Editing a minibinder against peptide-methionine (R)-S-oxide reductase

The target is a peptide-methionine (R)-S-oxide reductase from Flavobacteriales. All structures and binding changes here are computed from modelled interfaces, and none is measured.

Target sequence: MKFILFIFACICCSAYSQNPKTPNAPAQDLTCQKTDAEWKAQLDDNAYYVLREAGTERPFSGLYNNHYEQGTYKCAGCDAPLYASDNKYDSGSGWPAFDRAVEGAVSYRKDNKLGYTRIELICSSCDGHLGHLFNDGPQQTTGQRHCINSVALVFNAENE

Starting binder: MKFTKFELEIRLIEVNGEKYYAFIIFVIDEKGNPYYDQFKYPNKKDFDKAYKKALKLREKLLQ

Predicted structure:
């Protein structure tokens, strides 16, 4: 009965299909534009690998994985504010997790790199790769997990 | 994309007193670049279903 299997696949994958406005990175005006050489000169190797080559940092290795101080997480490439500490939660994963981004700060793109579809999270200002979106987040808020590489972020403490 | 390594690691995790079934996908492409992903499920039925799909994916991509 292929119909039942199809229904389960559709339900499980519906989260990656066009939830926000359809992002199209080639058509967007980036606030921060640099050449690959400029990014490589600015960023250390791990940050460059993640932000510009869409790599993944090793789980449990990141500076912000177990970090819950009050403040703002900004893009390590372009300094754009991306996530607030109030939206950070413990996902039990090896990467920092947020239940939502600062309004308009991240863009979404379909990603099939590992042979299955994921939703890539990208900095709207510089097009840097941040991580991926999952639907196993806190159901009491958004149900979303923004799973973000620590090396893509720089934390600014808020001295309130 | 072609992979030289595609590994799955099962984890049992607990967050705020709640238990989850999880697995990590660890892959290495032909250039030696590593990639990681993690999936988490509150119940074994959904975990078993997803893990079975991950095993089939590994068989497909390592061939």

The starting design lays its third strand across the target. Along that strand, binder Asn33 and Pro34 meet target Tyr49, binder Tyr36 rests against the target's Thr56 to Pro59 loop and Trp95, and binder Asp37 pairs with target Arg118. The other strands, the N-terminal loop and the helix supply the surrounding contacts, many with the target loop from Lys113 to Tyr116. Each variant is made from the best design so far, called the baseline, and compared with it.

1. What changing methionine 1 to aspartate and valine 15 to histidine does, basically, is sharply reduce predicted binding. In the baseline, Met1 lies against target Lys113 and Val15 against target Asp90, while the variant has no reliable pose. Polar replacements look reasonable beside those charged residues, but the nonpolar contact may matter more. Neither edit can be blamed separately.

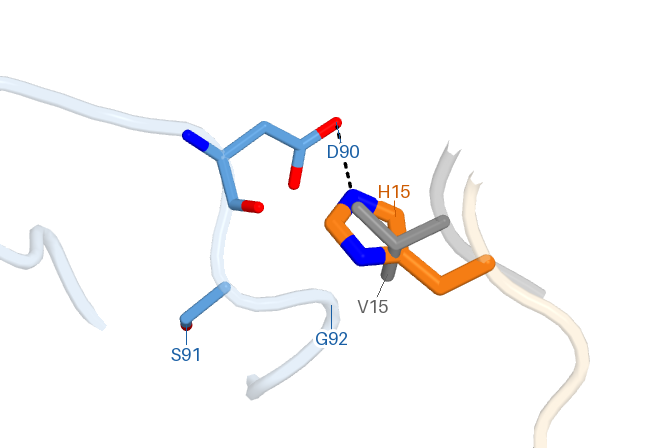
Valine 15 to histidine near target Asp90, Ser91 and Gly92, with the old side chain gray, the new one orange and target residues blue. The close-ups each come from a single predicted structure, whose polar contacts are dashed; a bond that most other predictions lack is treated as absent in the text.

2. For methionine 1 to leucine with aspartate 37 to serine, the predicted effect on binding is strongly unfavorable. Met1 touches target Lys113, while Asp37 forms a salt bridge with target Arg118, hydrogen bonds to Tyr116 and rests on Phe134. The variant cannot be placed with confidence. Serine is shorter and uncharged, making it the likelier culprit, though the paired edit leaves that open.

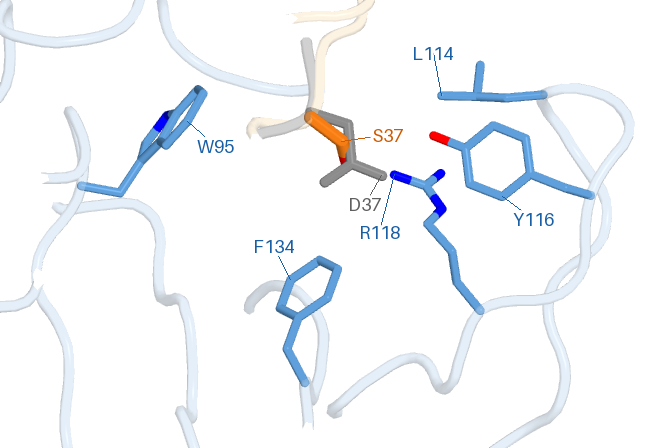
Aspartate 37 to serine, overlaid on the baseline pose, with target Tyr116, Arg118 and Phe134.

3. With phenylalanine 6 to isoleucine, the modelled complex seems more loosely bound. Phe6, on the first strand, only grazes target Leu114, yet the pose becomes uncertain without it. So faint a contact does not explain the loss.

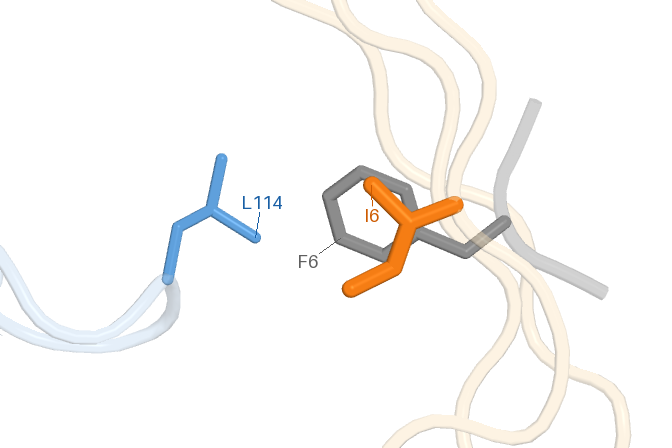
Phenylalanine 6 to isoleucine beside target Leu114.

4. Here is the call for aspartate 37 to glutamine: predicted binding is far down. No dependable pose emerges, and this time position 37 is the only change. Glutamine can still hydrogen bond, but it is longer and neutral, which suggests that polarity alone does not satisfy target Tyr116 and Arg118.

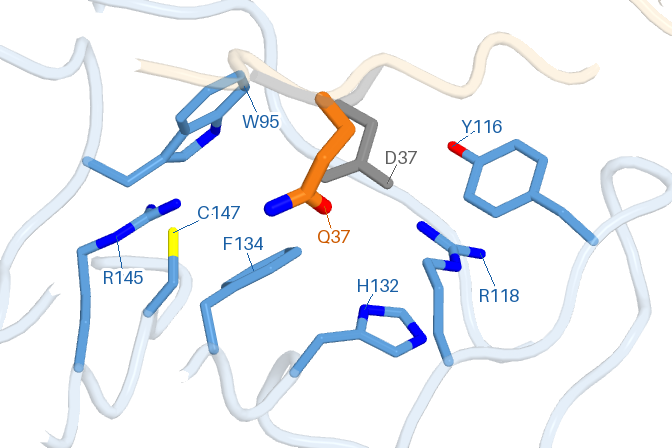
Aspartate 37 to glutamine, overlaid on the baseline pose, among target Trp95, Tyr116, Arg118 and Phe134.

5. The short version for alanine 54 to methionine: likely better binding. Ala54, on the helix, has no lasting contact with the target, whereas methionine reaches target Tyr116. A long, flexible, nonpolar side chain suits an aromatic ring, and probably adds to the cover that binder Ile25, Phe39 and Leu57 give it. Binder Gln38 also gains a hydrogen bond to the backbone of target Gly92. This becomes the baseline.

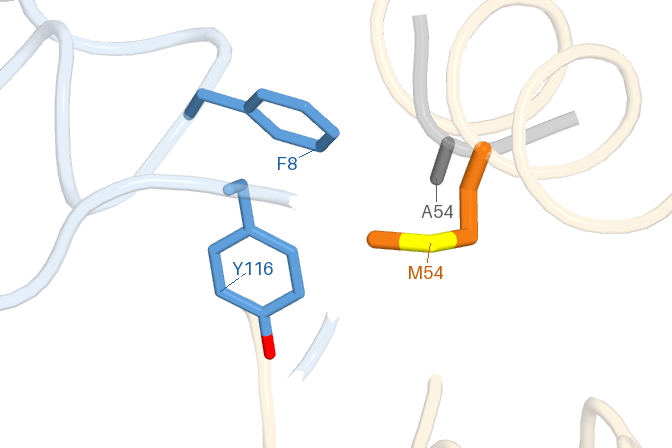
Alanine 54 to methionine with target Phe8 and Tyr116.

6. What glutamine 38 to alanine does is boost predicted binding. On the third strand, Gln38 hydrogen bonds to the backbone of target Gly92 and leans on target Ser93 and Trp95. Alanine keeps only the Trp95 contact, so the contacts alone do not explain the gain. Possibly the hydrogen bond fails to repay the cost of confining a flexible, polar side chain. Ala38 is carried forward.

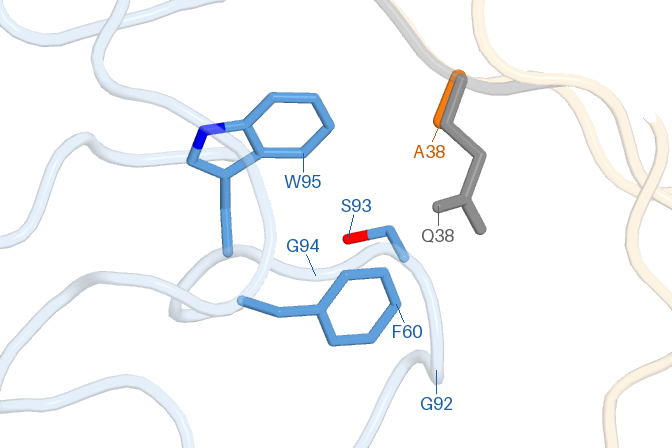
Glutamine 38 to alanine beside target Gly92, Ser93 and Trp95.

7. For aspartate 46 to glutamate, the computed effect on binding is about nil. This helix position goes from brushing target Met1 to having no persistent contact. Keeping the charge at a site so little involved would be expected to change little, and the baseline keeps Asp46.

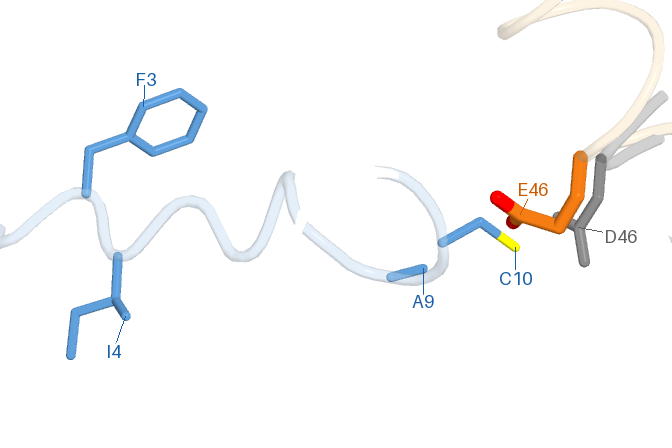
Aspartate 46 to glutamate with target Phe3, Ile4, Ala9 and Cys10.

8. With lysine 53 to glutamate, the modelled complex seems about as tightly bound. Neither side chain engages the target steadily from this spot on the helix, which is probably why even a charge reversal is tolerated. The edit is not kept.

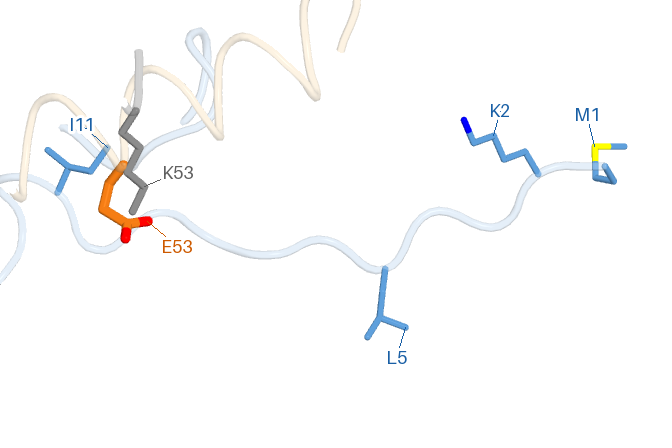
Lysine 53 to glutamate with target Met1, Lys2, Leu5 and Ile11.

9. The call for aspartate 37 to methionine: predicted binding is down heavily. The binder no longer has a trustworthy placement. Methionine can replace neither the salt bridge to target Arg118 nor the hydrogen bond to target Tyr116, and a nonpolar chain among the nearby aromatic rings apparently does not compensate.

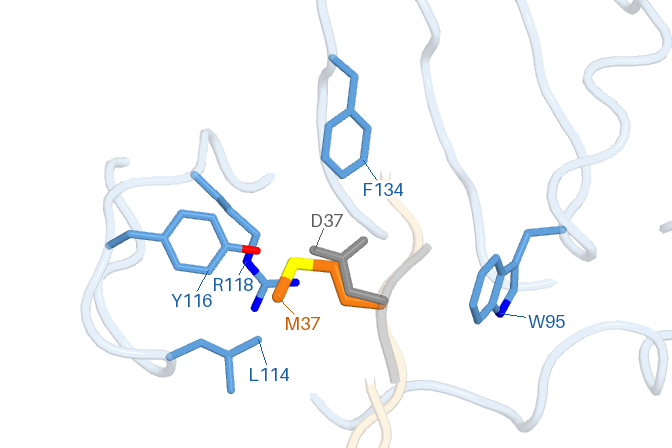
Aspartate 37 to methionine among target Trp95, Tyr116, Arg118 and Phe134.

10. The short version for aspartate 37 to tryptophan: likely much worse binding. The pose is again unresolved, with a bulky ring replacing the partner of target Tyr116 and Arg118. Small, polar, nonpolar and aromatic replacements have now all appeared in poor variants, so the missing carboxylate is the simplest shared explanation.

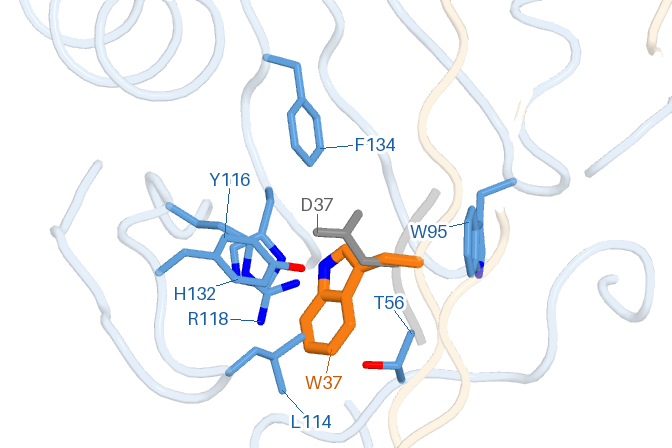
Aspartate 37 to tryptophan, overlaid on the baseline pose, with target Trp95, Tyr116, Arg118 and Phe134.

11. Changing lysine 49 to tyrosine and leucine 61 to methionine basically leaves predicted binding as it was. Both sit on the helix. Position 49 gives up a glancing contact with target Met1, and position 61 goes from skimming target Leu114 and Gly115 to skimming Gly115 alone. Little is lost or built, and the baseline stands.

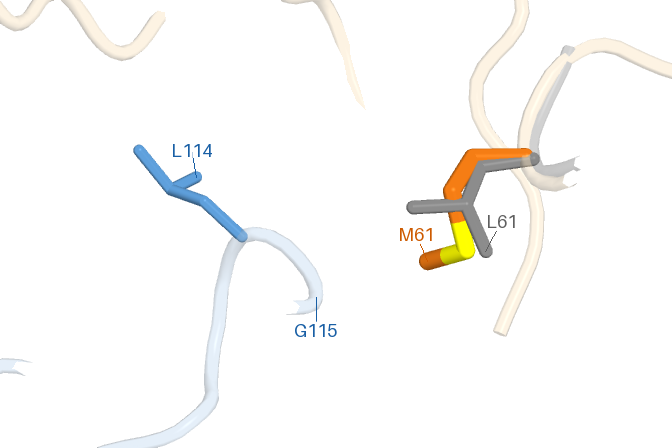
Leucine 61 to methionine near target Leu114 and Gly115.

12. For asparagine 33 to methionine, the predicted effect on binding is very unfavorable. Either residue rests against target Tyr49, but nearby binder Tyr35 loses its contact with target Gly55. That is a modest visible change for so large a drop. Asparagine may help set the local backbone shape at this end of the third strand.

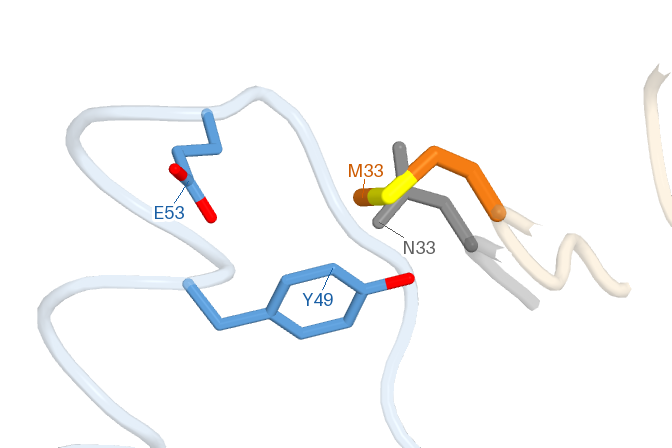
Asparagine 33 to methionine near target Tyr49 and Glu53.

13. With lysine 40 to arginine, the modelled complex seems more tightly bound. In the current baseline, Lys40 on the third strand only just reaches target Ser91 and Asp136. Arginine lies against both, hydrogen bonds to their backbones and forms a salt bridge with Asp136. Its broad guanidinium group can donate bonds in several directions, which apparently outweighs the like charge of target Arg145 nearby. Binder Phe39 and Leu61 also gain contact with target Phe134 and Gly115 respectively, while binder Ile24 loses target Pro59. Arg40 joins the baseline.

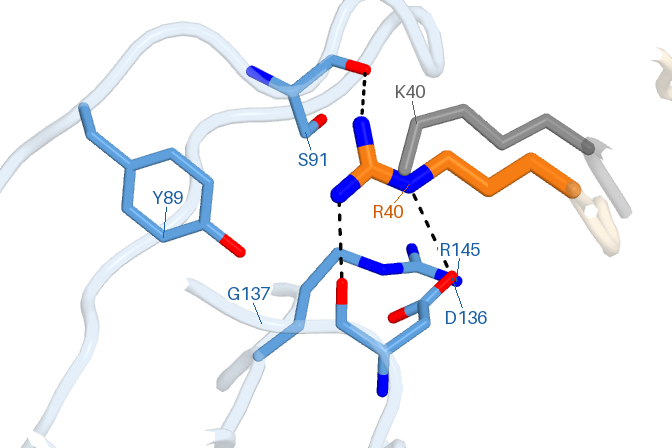
Lysine 40 to arginine among target Ser91, Asp136 and Arg145.

14. Here is the call for phenylalanine 3 to leucine: predicted binding is down sharply. Phe3 reaches from the N-terminal loop to target Leu114, and leucine does not hold that contact, suggesting that the ring's size matters as well as its hydrophobicity. Other contacts rearrange too: binder Ile24 and Leu57 gain some packing, while binder Phe39, Arg40 and Leu61 lose some.

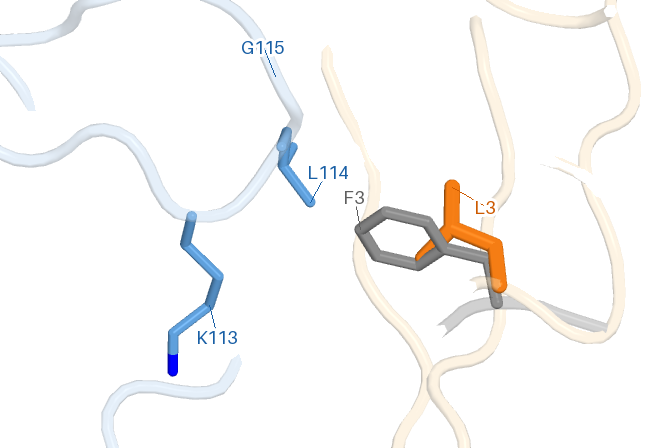
Phenylalanine 3 to leucine beside target Lys113, Leu114 and Gly115.

15. The short version for methionine 54 to tyrosine with leucine 57 to glutamine: likely worse binding. Tyr54 still meets target Tyr116, but position 57 trades its contact with that ring for a hydrogen bond to the backbone of target Gly115. New contacts from binder Phe6, Ile24 and Ala38 do not rescue the variant. Thinner nonpolar cover from the helix is a plausible cause, though the edits cannot be separated.

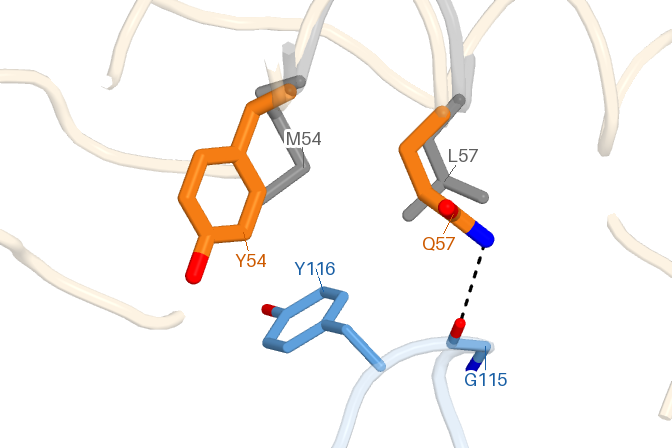
Methionine 54 to tyrosine and leucine 57 to glutamine with target Gly115 and Tyr116.

16. What asparagine 33 to glutamate does is greatly reduce predicted binding. Glutamate hydrogen bonds to target Tyr49, where asparagine simply rests on it, but the binder shifts. Binder Pro34 loses its backbone hydrogen bond to that tyrosine, and binder Tyr35 and Tyr36 lose target Gly55 and Glu57 respectively, although binder Asp37 and Leu57 add packing. As with methionine, a longer side chain here seems to unseat the neighboring strand residues.

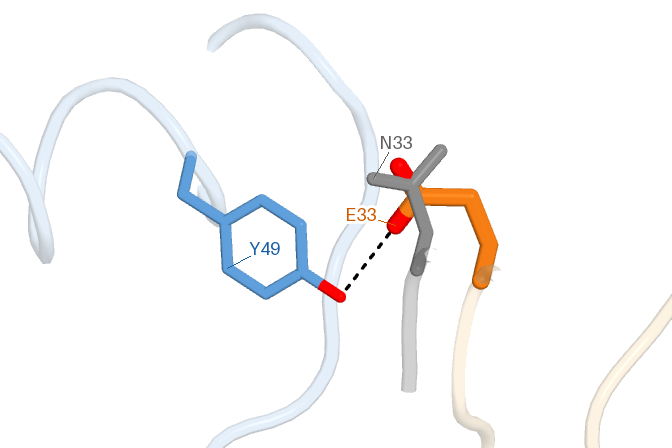
Asparagine 33 to glutamate beside target Tyr49.

17. For tyrosine 36 to histidine, the computed effect on binding is strongly unfavorable. Tyr36, in the middle of the third strand, spreads over target Thr56, Glu57, Arg58, Pro59 and Trp95, with a backbone hydrogen bond to Thr56. The variant has no convincing pose, presumably because the smaller, more polar ring cannot fill that space.

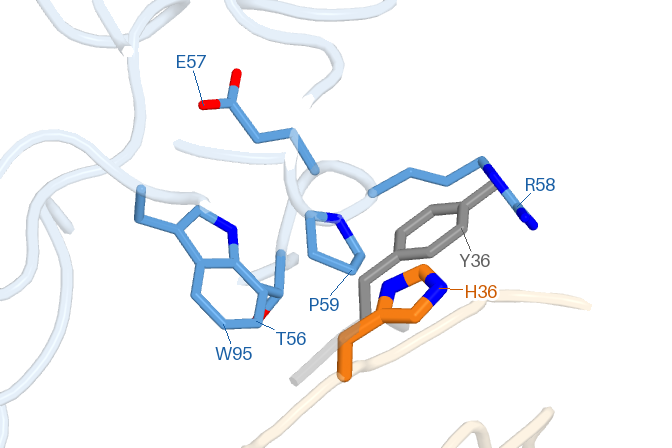
Tyrosine 36 to histidine among target Thr56, Glu57, Arg58, Pro59 and Trp95.

18. With arginine 11 to phenylalanine and isoleucine 13 to serine, the modelled complex seems more loosely bound. Locally, both first-strand edits look productive: Phe11 settles on target Phe60, which arginine only grazes, and Ser13 replaces packing against target Gly92 with a hydrogen bond to its backbone. Binder Ile24 also regains target Pro59. However, binder Phe39, Arg40 and Leu61 lose packing on target Phe134, Asp136 and Gly115 respectively. Those losses may outweigh the gains, and either edit could be responsible.

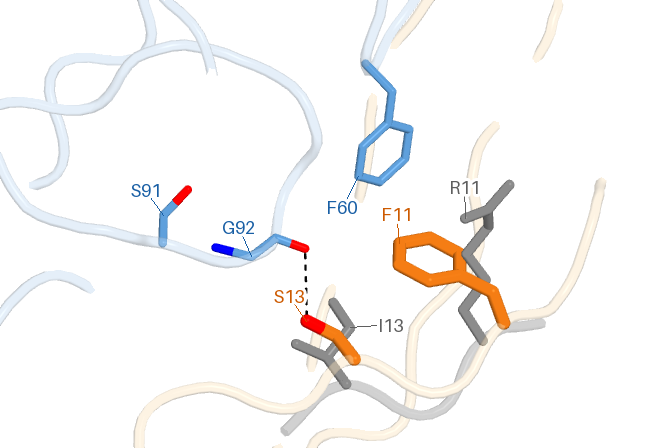
Arginine 11 to phenylalanine and isoleucine 13 to serine near target Phe60, Ser91 and Gly92.

19. The call for tyrosine 20 to tryptophan with isoleucine 24 to phenylalanine: predicted binding is up. Both are on the second strand. Ile24 only brushes target Phe60, whereas Phe24 lies against target Pro59, Phe60 and Ser93, and proline and phenylalanine are good partners for an aromatic ring. Position 20 goes from no regular contact to a light touch on target Asp136. The contacts point toward Phe24, but neither edit is tested alone. Both are kept.

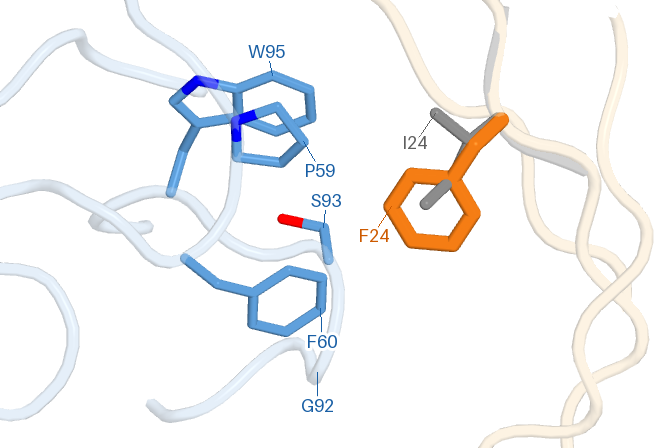
Isoleucine 24 to phenylalanine among target Pro59, Phe60, Ser93 and Trp95.

That last variant is the best overall, with a confidently modelled interface and far better predicted binding than the start. It carries tyrosine 20 to tryptophan, isoleucine 24 to phenylalanine, glutamine 38 to alanine, lysine 40 to arginine and alanine 54 to methionine.

Final binder: MKFTKFELEIRLIEVNGEKWYAFFIFVIDEKGNPYYDAFRYPNKKDFDKAYKKMLKLREKLLQ

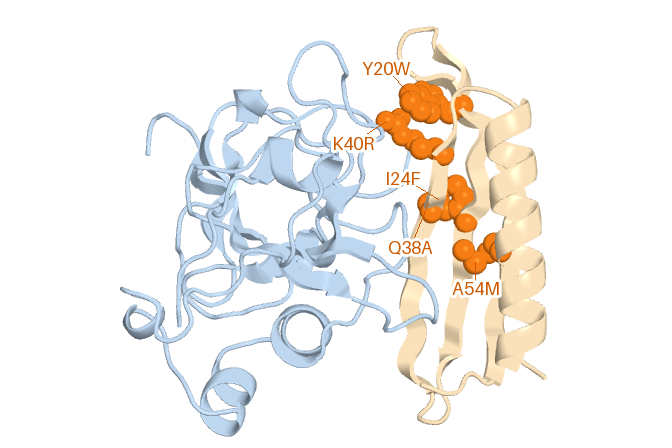
The whole final complex, with the target pale blue, the binder pale orange and side chains that differ from the start as orange spheres.

The predictions favor a binder anchored by its third strand. That means aspartate at 37 for target Arg118 and Tyr116, tyrosine's large ring at 36 between the target's Thr56 to Pro59 loop and Trp95, and compact asparagine at 33 beside target Tyr49. Further along, they prefer a small alanine at 38 against target Trp95 and arginine at 40 bridging target Ser91 and Asp136. Around the strand, they favor nonpolar side chains with enough reach: Phe3 on target Leu114, Met54 and probably Leu57 on target Tyr116, and Phe24, tested only with Trp20, on target Pro59 and Phe60.

The edits to avoid, by these predictions, are removing the charge at binder position 37, lengthening 33 and shrinking or removing the rings at 3, 6 and 36. Variants that exchange packing for a new hydrogen bond, at 13, 33 or 57, also fare worse, though only 33 is tested alone. The edits tried at helix positions 46, 49, 53 and 61 make little difference to predicted binding.